Substitutions in an antibody Fv against a cupin protein

A phenylalanine in a target loop lay where both antibody chains met the site in the starting model. The target was a cupin type-2 domain-containing protein from Actinomycetota, possibly a single domain of it. Binding was never measured; every structure and effect described here was computed by a structure prediction model.

Target sequence: MTDSGPWTVRNLREIDDAAAGHGFGEIQEARFASKELEATRTGLSLQRIKPDRSSAFAHRHREAEEIYVVLSGSGHAHLDGETIELRPLDALRVAPAVVRSFAAGPDGLELLALGAAHPGDAELIPPAG

Starting Fv: VH: EVKLLESGPGLVAPSESLSITCTISGFKVTHYGVSWIRQPPGKGLEWLGVIWTNGETVFNSLFKSRLSITRDNSKSQVFLEMDSLQTDDTAMYYCAKDDEYLPAAYWGQGTSVTVSS VL: EIVMTQSPKFMSTSIGDRVNITCKATQNANIQVTWYQQKPGQSPQALIFLATYRATGVPARFTGSGSGTDFTLTINNVKSEDLADYFCLQSNSRERTFGSGTKLEIK

A model of the two together, with the target as the first chain:
């Protein structure tokens, strides 16, 4: 698709879970909204860590700064060895090189992840112990 | 259901060009990348290149000067072109669905290309 | 370019055995290693992604381990249907590279 109109509307919960059908789908969900919105400059995803689970992997970026916004639930972020408690509507800015992962409380942890679009920018790293 | 189907010429003379079409259903080429891989008879797999969702291409550096990957999003087709074929380019050629979590997760059945005079 | 040195090239084993196939990367590949099985006459199929996570429908006797430069595919309790070629792929760099492959045969 080379051109969409000047806007696109999608419900994020109706976007397919990219983690489904992979072994880590039992741990987390990932919905890559930028694809469905046909966005070319903005990265957006809806992420969910299932109740009492931790991220299947940690990651960092080569270029992109990311911002995470907690939509629901509770848990914490692990950021280069530091632990930060998260609550709904907390916004978390993470510099590219920081290794980040998340752990969910009993109700799970649902996040938006936003950043400049850079295909292939992520480095996927063993999860924090 | 994800499906990829390669269609190519079968037989190509040396020094000629190869063109293979990958016809796709079950996903959009603007949502997932498409990789090309080949396998010479009795040998291992060689990654050739990929076209990503934004149209960016990345090629195996050994083949880069001879390769082109393009697509037609409206027809759900991806095209591999390779120039200056030699007999050692004889192989089964595959296209595959790709993303950063599961590279080459779904493969086509492949198309056999023989380079012979 | 990250070179994946895969070993062994050939392995002959018995039903019920445990088999280890290794890939060693010349540079850090983090966890971005995928294992494929190719049965005779078929296209490759993914077994393990992100070094350790089984693809849907893959039996639990297949496990992946490792990170960084050393990666292992383990087949526990080998069955006759495991007769195949096995390949690793690193995708940590933009240019991807396969290991050379391992042919597994059943005695």
């Amino acid at each position: 698709m080379t051109d969409s109109g000047p806007w696109t509307v999608r419900n994020l919960r109706e976007i397919d879970d990219a983690a489904a059908g992979h072994g880590f789908g039992e741990i987390q969900e990932a919905r890559f909204a930028s694809k469905e919105l046909e966005a070319t400059r903005t990265g957006l995803s809806l992420q969910r860590i299932k109740p009492d689970r931790s991220s299947a992997f940690a990651h960092r970026h080569r270029e992109a700064e990311e911002i995470y916004v907690v939509l629901s639930g509770s848990g914490h972020a692990h950021l280069d060895g530091e632990t930060i408690e998260l609550r709904p509507l907390d916004a978390l800015r993470v510099a590219p090189a920081v290794v980040r992962s998340f752990a969910a409380g009993p109700d799970g942890l649902e996040l938006l992840a936003l950043g400049a679009a850079h295909p292939g920018d992520a480095e996927l790293i063993p999860p924090a112990g | 259901e994800v499906k990829l189907l390669e269609s190519g010429p079968g037989l190509v003379a040396p020094s000629e060009s190869l063109s293979i079409t990958c016809t796709i259903s079950g996903f959009k080429v603007t949502h997932y990348g498409v990789s090309w891989i080949r396998q010479p008879p009795g040998k291992g797999l060689e990654w050739l290149g990929v076209i990503w969702t934004n149209g960016e291409t990345v090629f195996n550096s050994l083949f880069k000067s001879r390769l082109s990957i393009t697509r037609d999003n409206s027809k759900s087709q991806v095209f591999l072109e390779m120039d200056s074929l030699q007999t050692d380019d004889t192989a089964m050629y595959y296209c595959a669905k790709d993303d950063e979590y599961l590279p080459a997760a779904y493969w086509g059945q492949g198309t056999s290309v023989t380079v012979s005079s | 370019e990250i070179v994946m040195t895969q070993s062994p090239k050939f392995m002959s084993t018995s039903i019920g055995d445990r088999v280890n196939i290794t890939c060693k990367a010349t540079q850090n590949a983090n966890i971005q290693v995928t294992w494929y099985q190719q049965k005779p006459g078929q296209s490759p199929q993914a077994l393990i992604f992100l070094a350790t996570y089984r693809a849907t429908g893959v039996p639990a006797r297949f496990t992946g381990s490792g990170s960084g430069t050393d990666f292992t595919l383990t087949i526990n309790n080998v069955k006759s249907e495991d007769l195949a070629d096995y390949f690793c792929l690193q995708s940590n760099s933009r240019e991807r590279t396969f290991g050379s492959g391992t042919k597994l045969e059943i005695k």

Numbering runs sequentially along each chain, and binder residues are marked VH or VL. At the start, that phenylalanine, target Phe57, touched VH Tyr101, VL Ile31 and VL Leu50. Each mutant was built on and compared with the parent, the best design up to that point.

VH Y101D, in CDR-H3, was predicted to destabilize the complex. The tyrosine had rested against target Phe32, Phe57 and Leu124, and the mutant could not be placed reliably. A short, charged side chain probably suited this hydrophobic patch poorly.

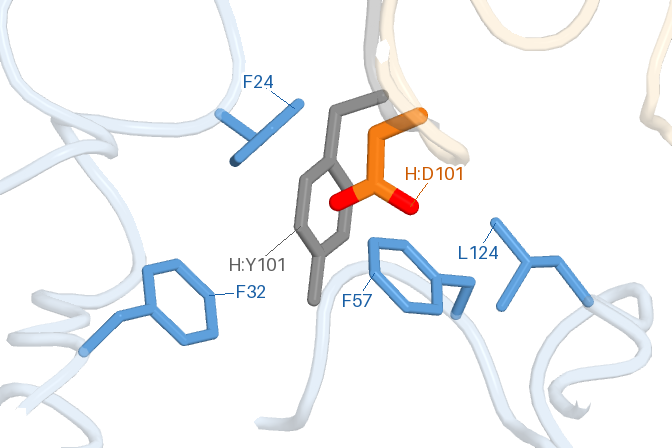
VH Y101D near target Phe32, Phe57 and Leu124, with the old side chain gray, the new one orange and target residues blue. Here and below, any dashes link polar atoms that lie close in one sampled model; some don't hold up in repeat predictions, and the text doesn't count them.

VL A55Q, in CDR-L2, left predicted stability about the same. Alanine had grazed target Gly21, whereas glutamine hydrogen-bonded to target His22, and VH Glu100 gained contact with target Gly120. These additions brought no evident benefit, and the parent was kept.

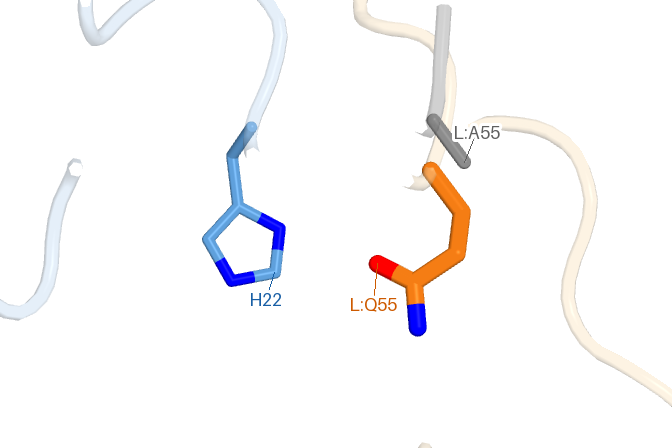
VL A55Q beside target His22.

Together, VH T30E in CDR-H1 and VL I31W in CDR-L1 were predicted to destabilize the complex greatly. VH Thr30 had made no lasting contact, but VL Ile31 had nestled among target Phe57, Leu124, Ile125 and Pro126, its backbone hydrogen-bonded to that of Leu124. The mutant had no dependable pose. Tryptophan may have been too bulky for this close pairing, though it was not tested alone.

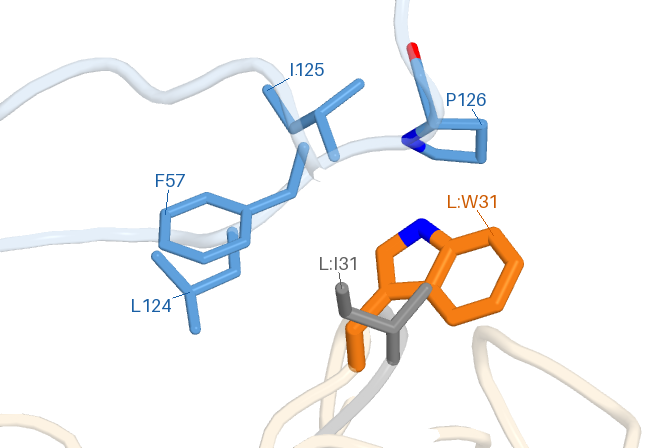
VL I31W among target Phe57, Leu124, Ile125 and Pro126.

Pairing VH Y32W in CDR-H1 with VL Y53L in CDR-L2 was predicted to destabilize the complex. VH Tyr32 had only brushed target Lys35, while VL Tyr53 had covered target Gly23, Phe24 and Ala56 and hydrogen-bonded to the Ala56 backbone. A leucine side chain cannot make that bond, but the mutant's placement was uncertain and either substitution could have been responsible.

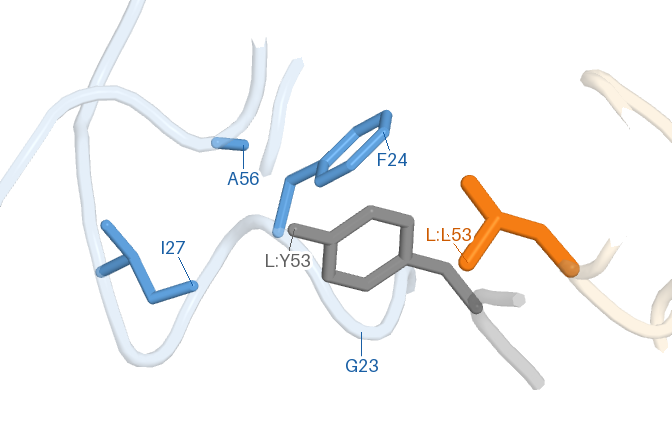
VL Y53L near target Gly23, Phe24 and Ala56.

For VL Q32Y with VL L50Y, in CDR-L1 and CDR-L2, the prediction was a large destabilization. The glutamine had hydrogen-bonded to the backbone of target Leu124, and the leucine had lain against target Phe24 and Phe57. No trustworthy arrangement emerged, perhaps because one or both rings crowded the interface.

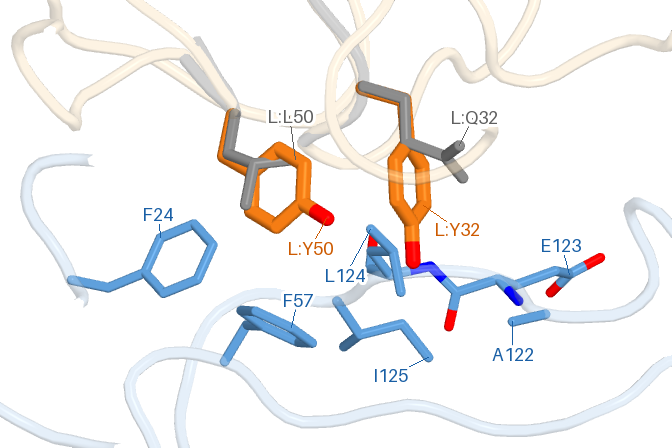
VL Q32Y and L50Y, overlaid on the parent's pose, with target Phe24, Phe57 and Leu124.

The framework substitution VL F49H was predicted to stabilize the complex greatly. Phenylalanine had scarcely reached target His22; histidine packed against it and hydrogen-bonded to its backbone. The gain plausibly came from keeping a flat ring while adding a polar nitrogen. Elsewhere, VH His31 bonded to target Glu38, VH Tyr32 met target Lys35, and VH Trp52 met target Gly120. The VH His31 backbone lost its bond to target Lys35, while VH Tyr101 and Leu102 eased off target Leu124 and His22, respectively. This mutant became the parent.

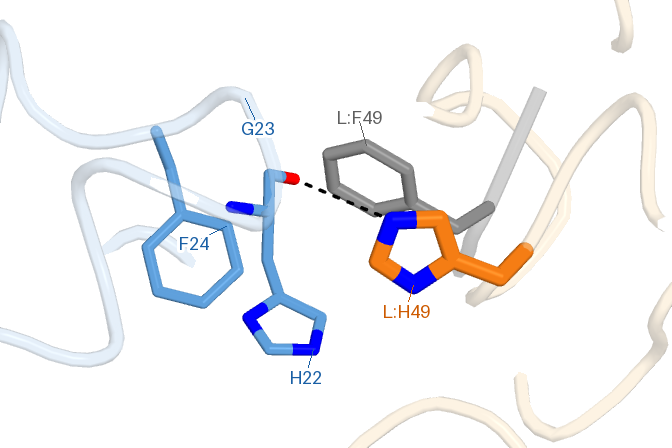
VL F49H beside target His22, Gly23 and Phe24.

VH E56Y in CDR-H2, combined with VH Y101F, made no appreciable difference to predicted stability. Neither residue at VH position 56 engaged the target steadily. Phenylalanine kept the tyrosine's contacts with target His22, Phe24, Phe32 and Phe57 and, along with VH Glu100, reached target Ala18. The hydroxyl seemed dispensable, but the pair was not carried forward.

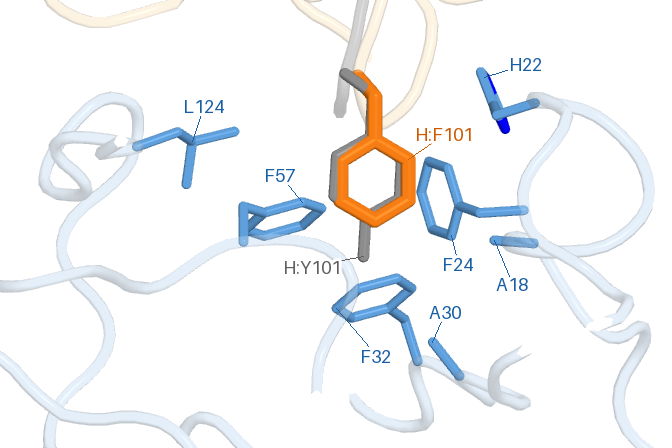
VH Y101F among target Ala18, His22, Phe24, Phe32 and Phe57.

VH Y101R plus the CDR-L1 substitution VL N30D was predicted to destabilize the complex severely. The tyrosine had occupied the target's aromatic cluster, and the asparagine had touched target Ile125. The mutant could not be positioned with confidence. Charge at VH position 101 was again a likely cause, although the VL aspartate may have contributed.

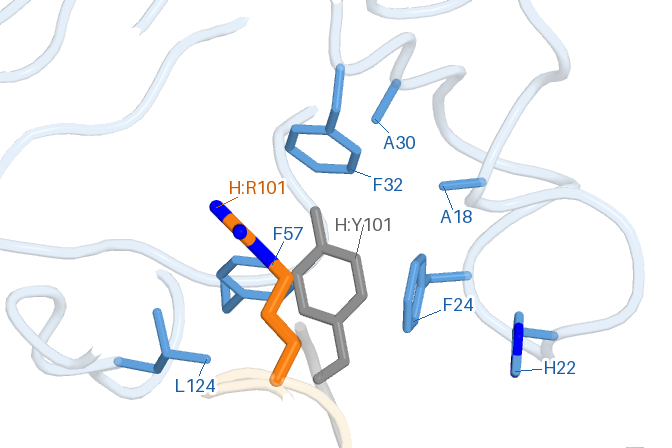
VH Y101R among target His22, Phe24, Phe32 and Phe57.

On its own, VH E56Y was predicted to be roughly neutral. Like glutamate, tyrosine found no steady partner on the target, and the parent stayed.

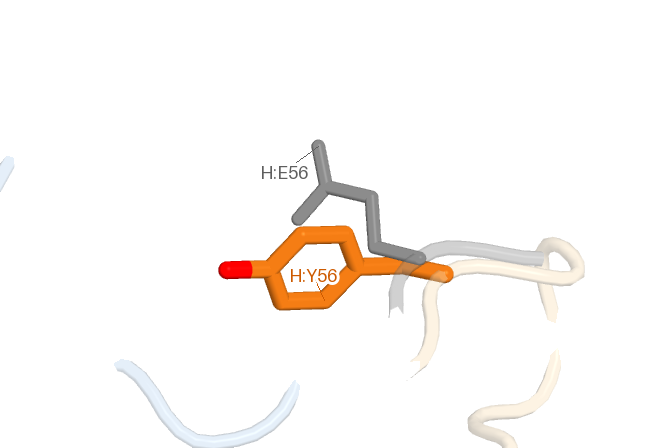
VH E56Y, with no target residue near enough to draw.

In CDR-H2, VH T53Y was predicted to destabilize the complex. The ring packed against target Pro119, which threonine had only skimmed. VH Asn54 also gained a bond to the target Thr40 backbone, and VH Tyr101 regained target Leu124. However, target Glu38 lost its salt bridge to VH Lys28 and its hydrogen bond to VH His31, and VH Tyr32 left target Lys35. The larger residue apparently cost more in CDR-H1 than it gained locally.

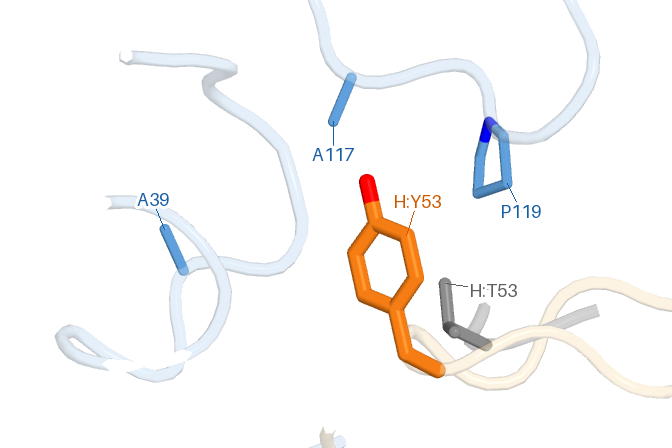
VH T53Y near target Ala39, Ala117 and Pro119.

VH Y101F with VL N30G was predicted to stabilize the complex. VH Phe101 and Glu100 again reached target Ala18. Glycine gave up the asparagine's packing on target Ile125 and only grazed Leu124 and Pro126. VL Gln32 gained a hydrogen bond to the target Ala122 backbone, while VL Leu50 lost target Leu124. Since Y101F had looked neutral earlier, glycine's flexibility may have helped CDR-L1 settle, alone or in concert with the phenylalanine. Both substitutions entered the parent.

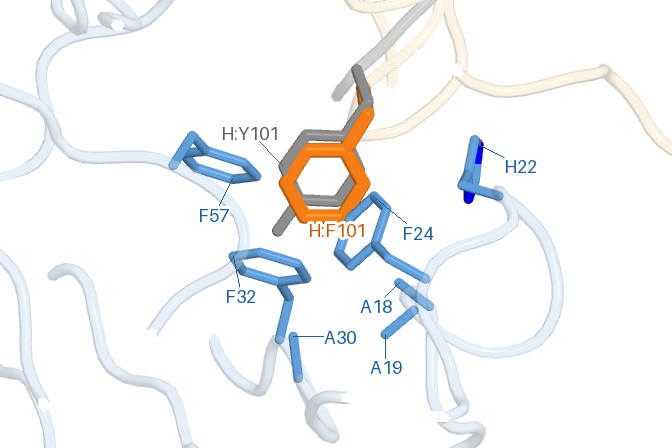
VH Y101F with target Ala18, His22, Phe24, Phe32 and Phe57.

VH L102I in CDR-H3 and VL N92S in CDR-L3 were jointly predicted to stabilize the complex. Isoleucine sat against target His22, which leucine had hardly touched, and VH Asp99 gained a hydrogen bond to that histidine. Serine preserved the bond to target Arg62, made through the binder's backbone. A closer fit around His22 was a plausible explanation, though the substitutions were not separated. Both were carried forward.

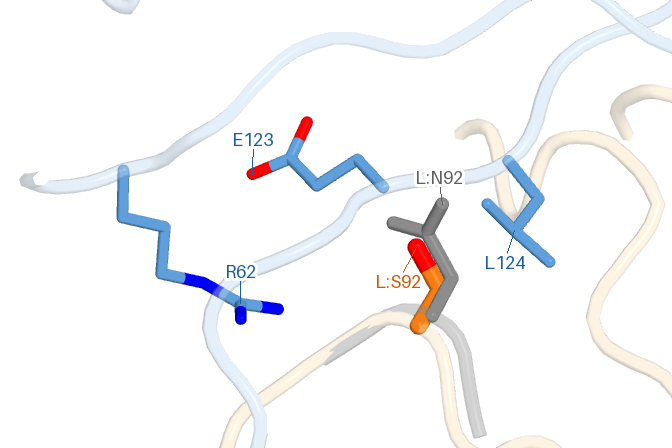
VL N92S near target Arg62, Glu123 and Leu124.

VH F101H with the CDR-L2 substitution VL T56V was predicted to destabilize the complex sharply. Histidine touched only target Leu124, abandoning Ala18 and the aromatic cluster, while valine pressed closer to target Gly21 than threonine had. VH Asp99 lost target His22, and VH Glu100 lost target Ala18. A smaller, more polar ring may have fitted the cluster poorly, but the valine's share was unknown.

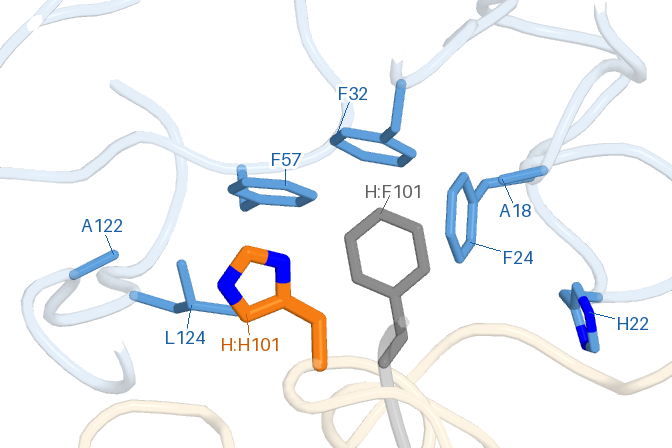
VH F101H with target His22, Phe24, Phe32, Phe57 and Leu124.

With VH F101I and VL G30P, a strong destabilization was predicted. Isoleucine held target His22, Phe24 and Phe57 but missed Ala18 and Phe32, and proline packed on target Ile125. VH Glu100 moved from target Ala18 to Gly120. VH His31 regained its backbone bond to target Lys35, but VH Tyr32 and Asp99 lost packing. The isoleucine's shorter reach, the proline's rigidity or both could have been at fault.

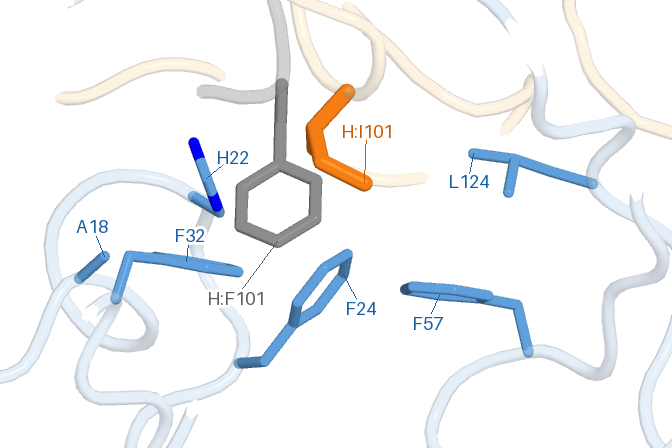
VH F101I among target Ala18, His22, Phe24, Phe32 and Phe57.

VL Y53A was predicted to destabilize the complex. Tyrosine had lain over target Gly23 and Phe24, whereas alanine only brushed His22 and Gly23, and VH Asp99 lost its packing on target His22. A methyl group was probably too small to cover this surface.

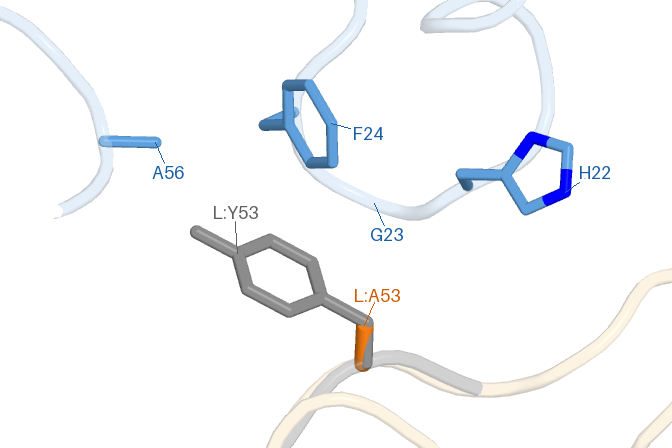
VL Y53A near target His22, Gly23 and Phe24.

The best design carried VH Y101F and L102I with VL N30G, F49H and N92S. Its complex was predicted to be far more stable than the starting one, and its interface was modelled with confidence.

Final Fv: VH: EVKLLESGPGLVAPSESLSITCTISGFKVTHYGVSWIRQPPGKGLEWLGVIWTNGETVFNSLFKSRLSITRDNSKSQVFLEMDSLQTDDTAMYYCAKDDEFIPAAYWGQGTSVTVSS VL: EIVMTQSPKFMSTSIGDRVNITCKATQNAGIQVTWYQQKPGQSPQALIHLATYRATGVPARFTGSGSGTDFTLTINNVKSEDLADYFCLQSSSRERTFGSGTKLEIK

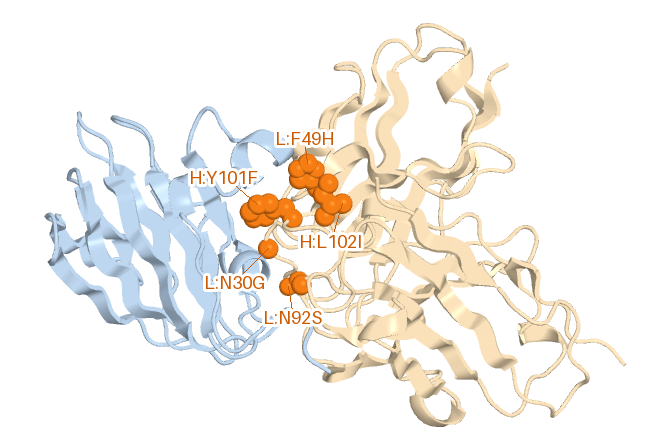
The final complex, with the target pale blue, the binder pale orange and side chains that differ from the start as orange spheres.

Against this target, the predictions favored phenylalanine or tyrosine at VH position 101, facing target His22, Phe24, Phe32 and Phe57. They also favored surrounding target His22 with packing and hydrogen bonds, most clearly from VL His49, with VH Asp99 and Ile102 alongside. Along the target strand at Leu124, the preferred design combined a flexible VL Gly30, an aliphatic Ile31 and a hydrogen-bonding Gln32. It kept the VL Tyr53 ring over target Gly23 and Phe24, and VH Lys28 and His31 as polar partners for target Glu38. The predictions argued against charged or smaller residues at VH position 101, truncation at VL position 53 and a bulky ring at VH position 53. Large aromatics at VL positions 31, 32 and 50 also looked unfavorable, although that evidence came only from paired substitutions.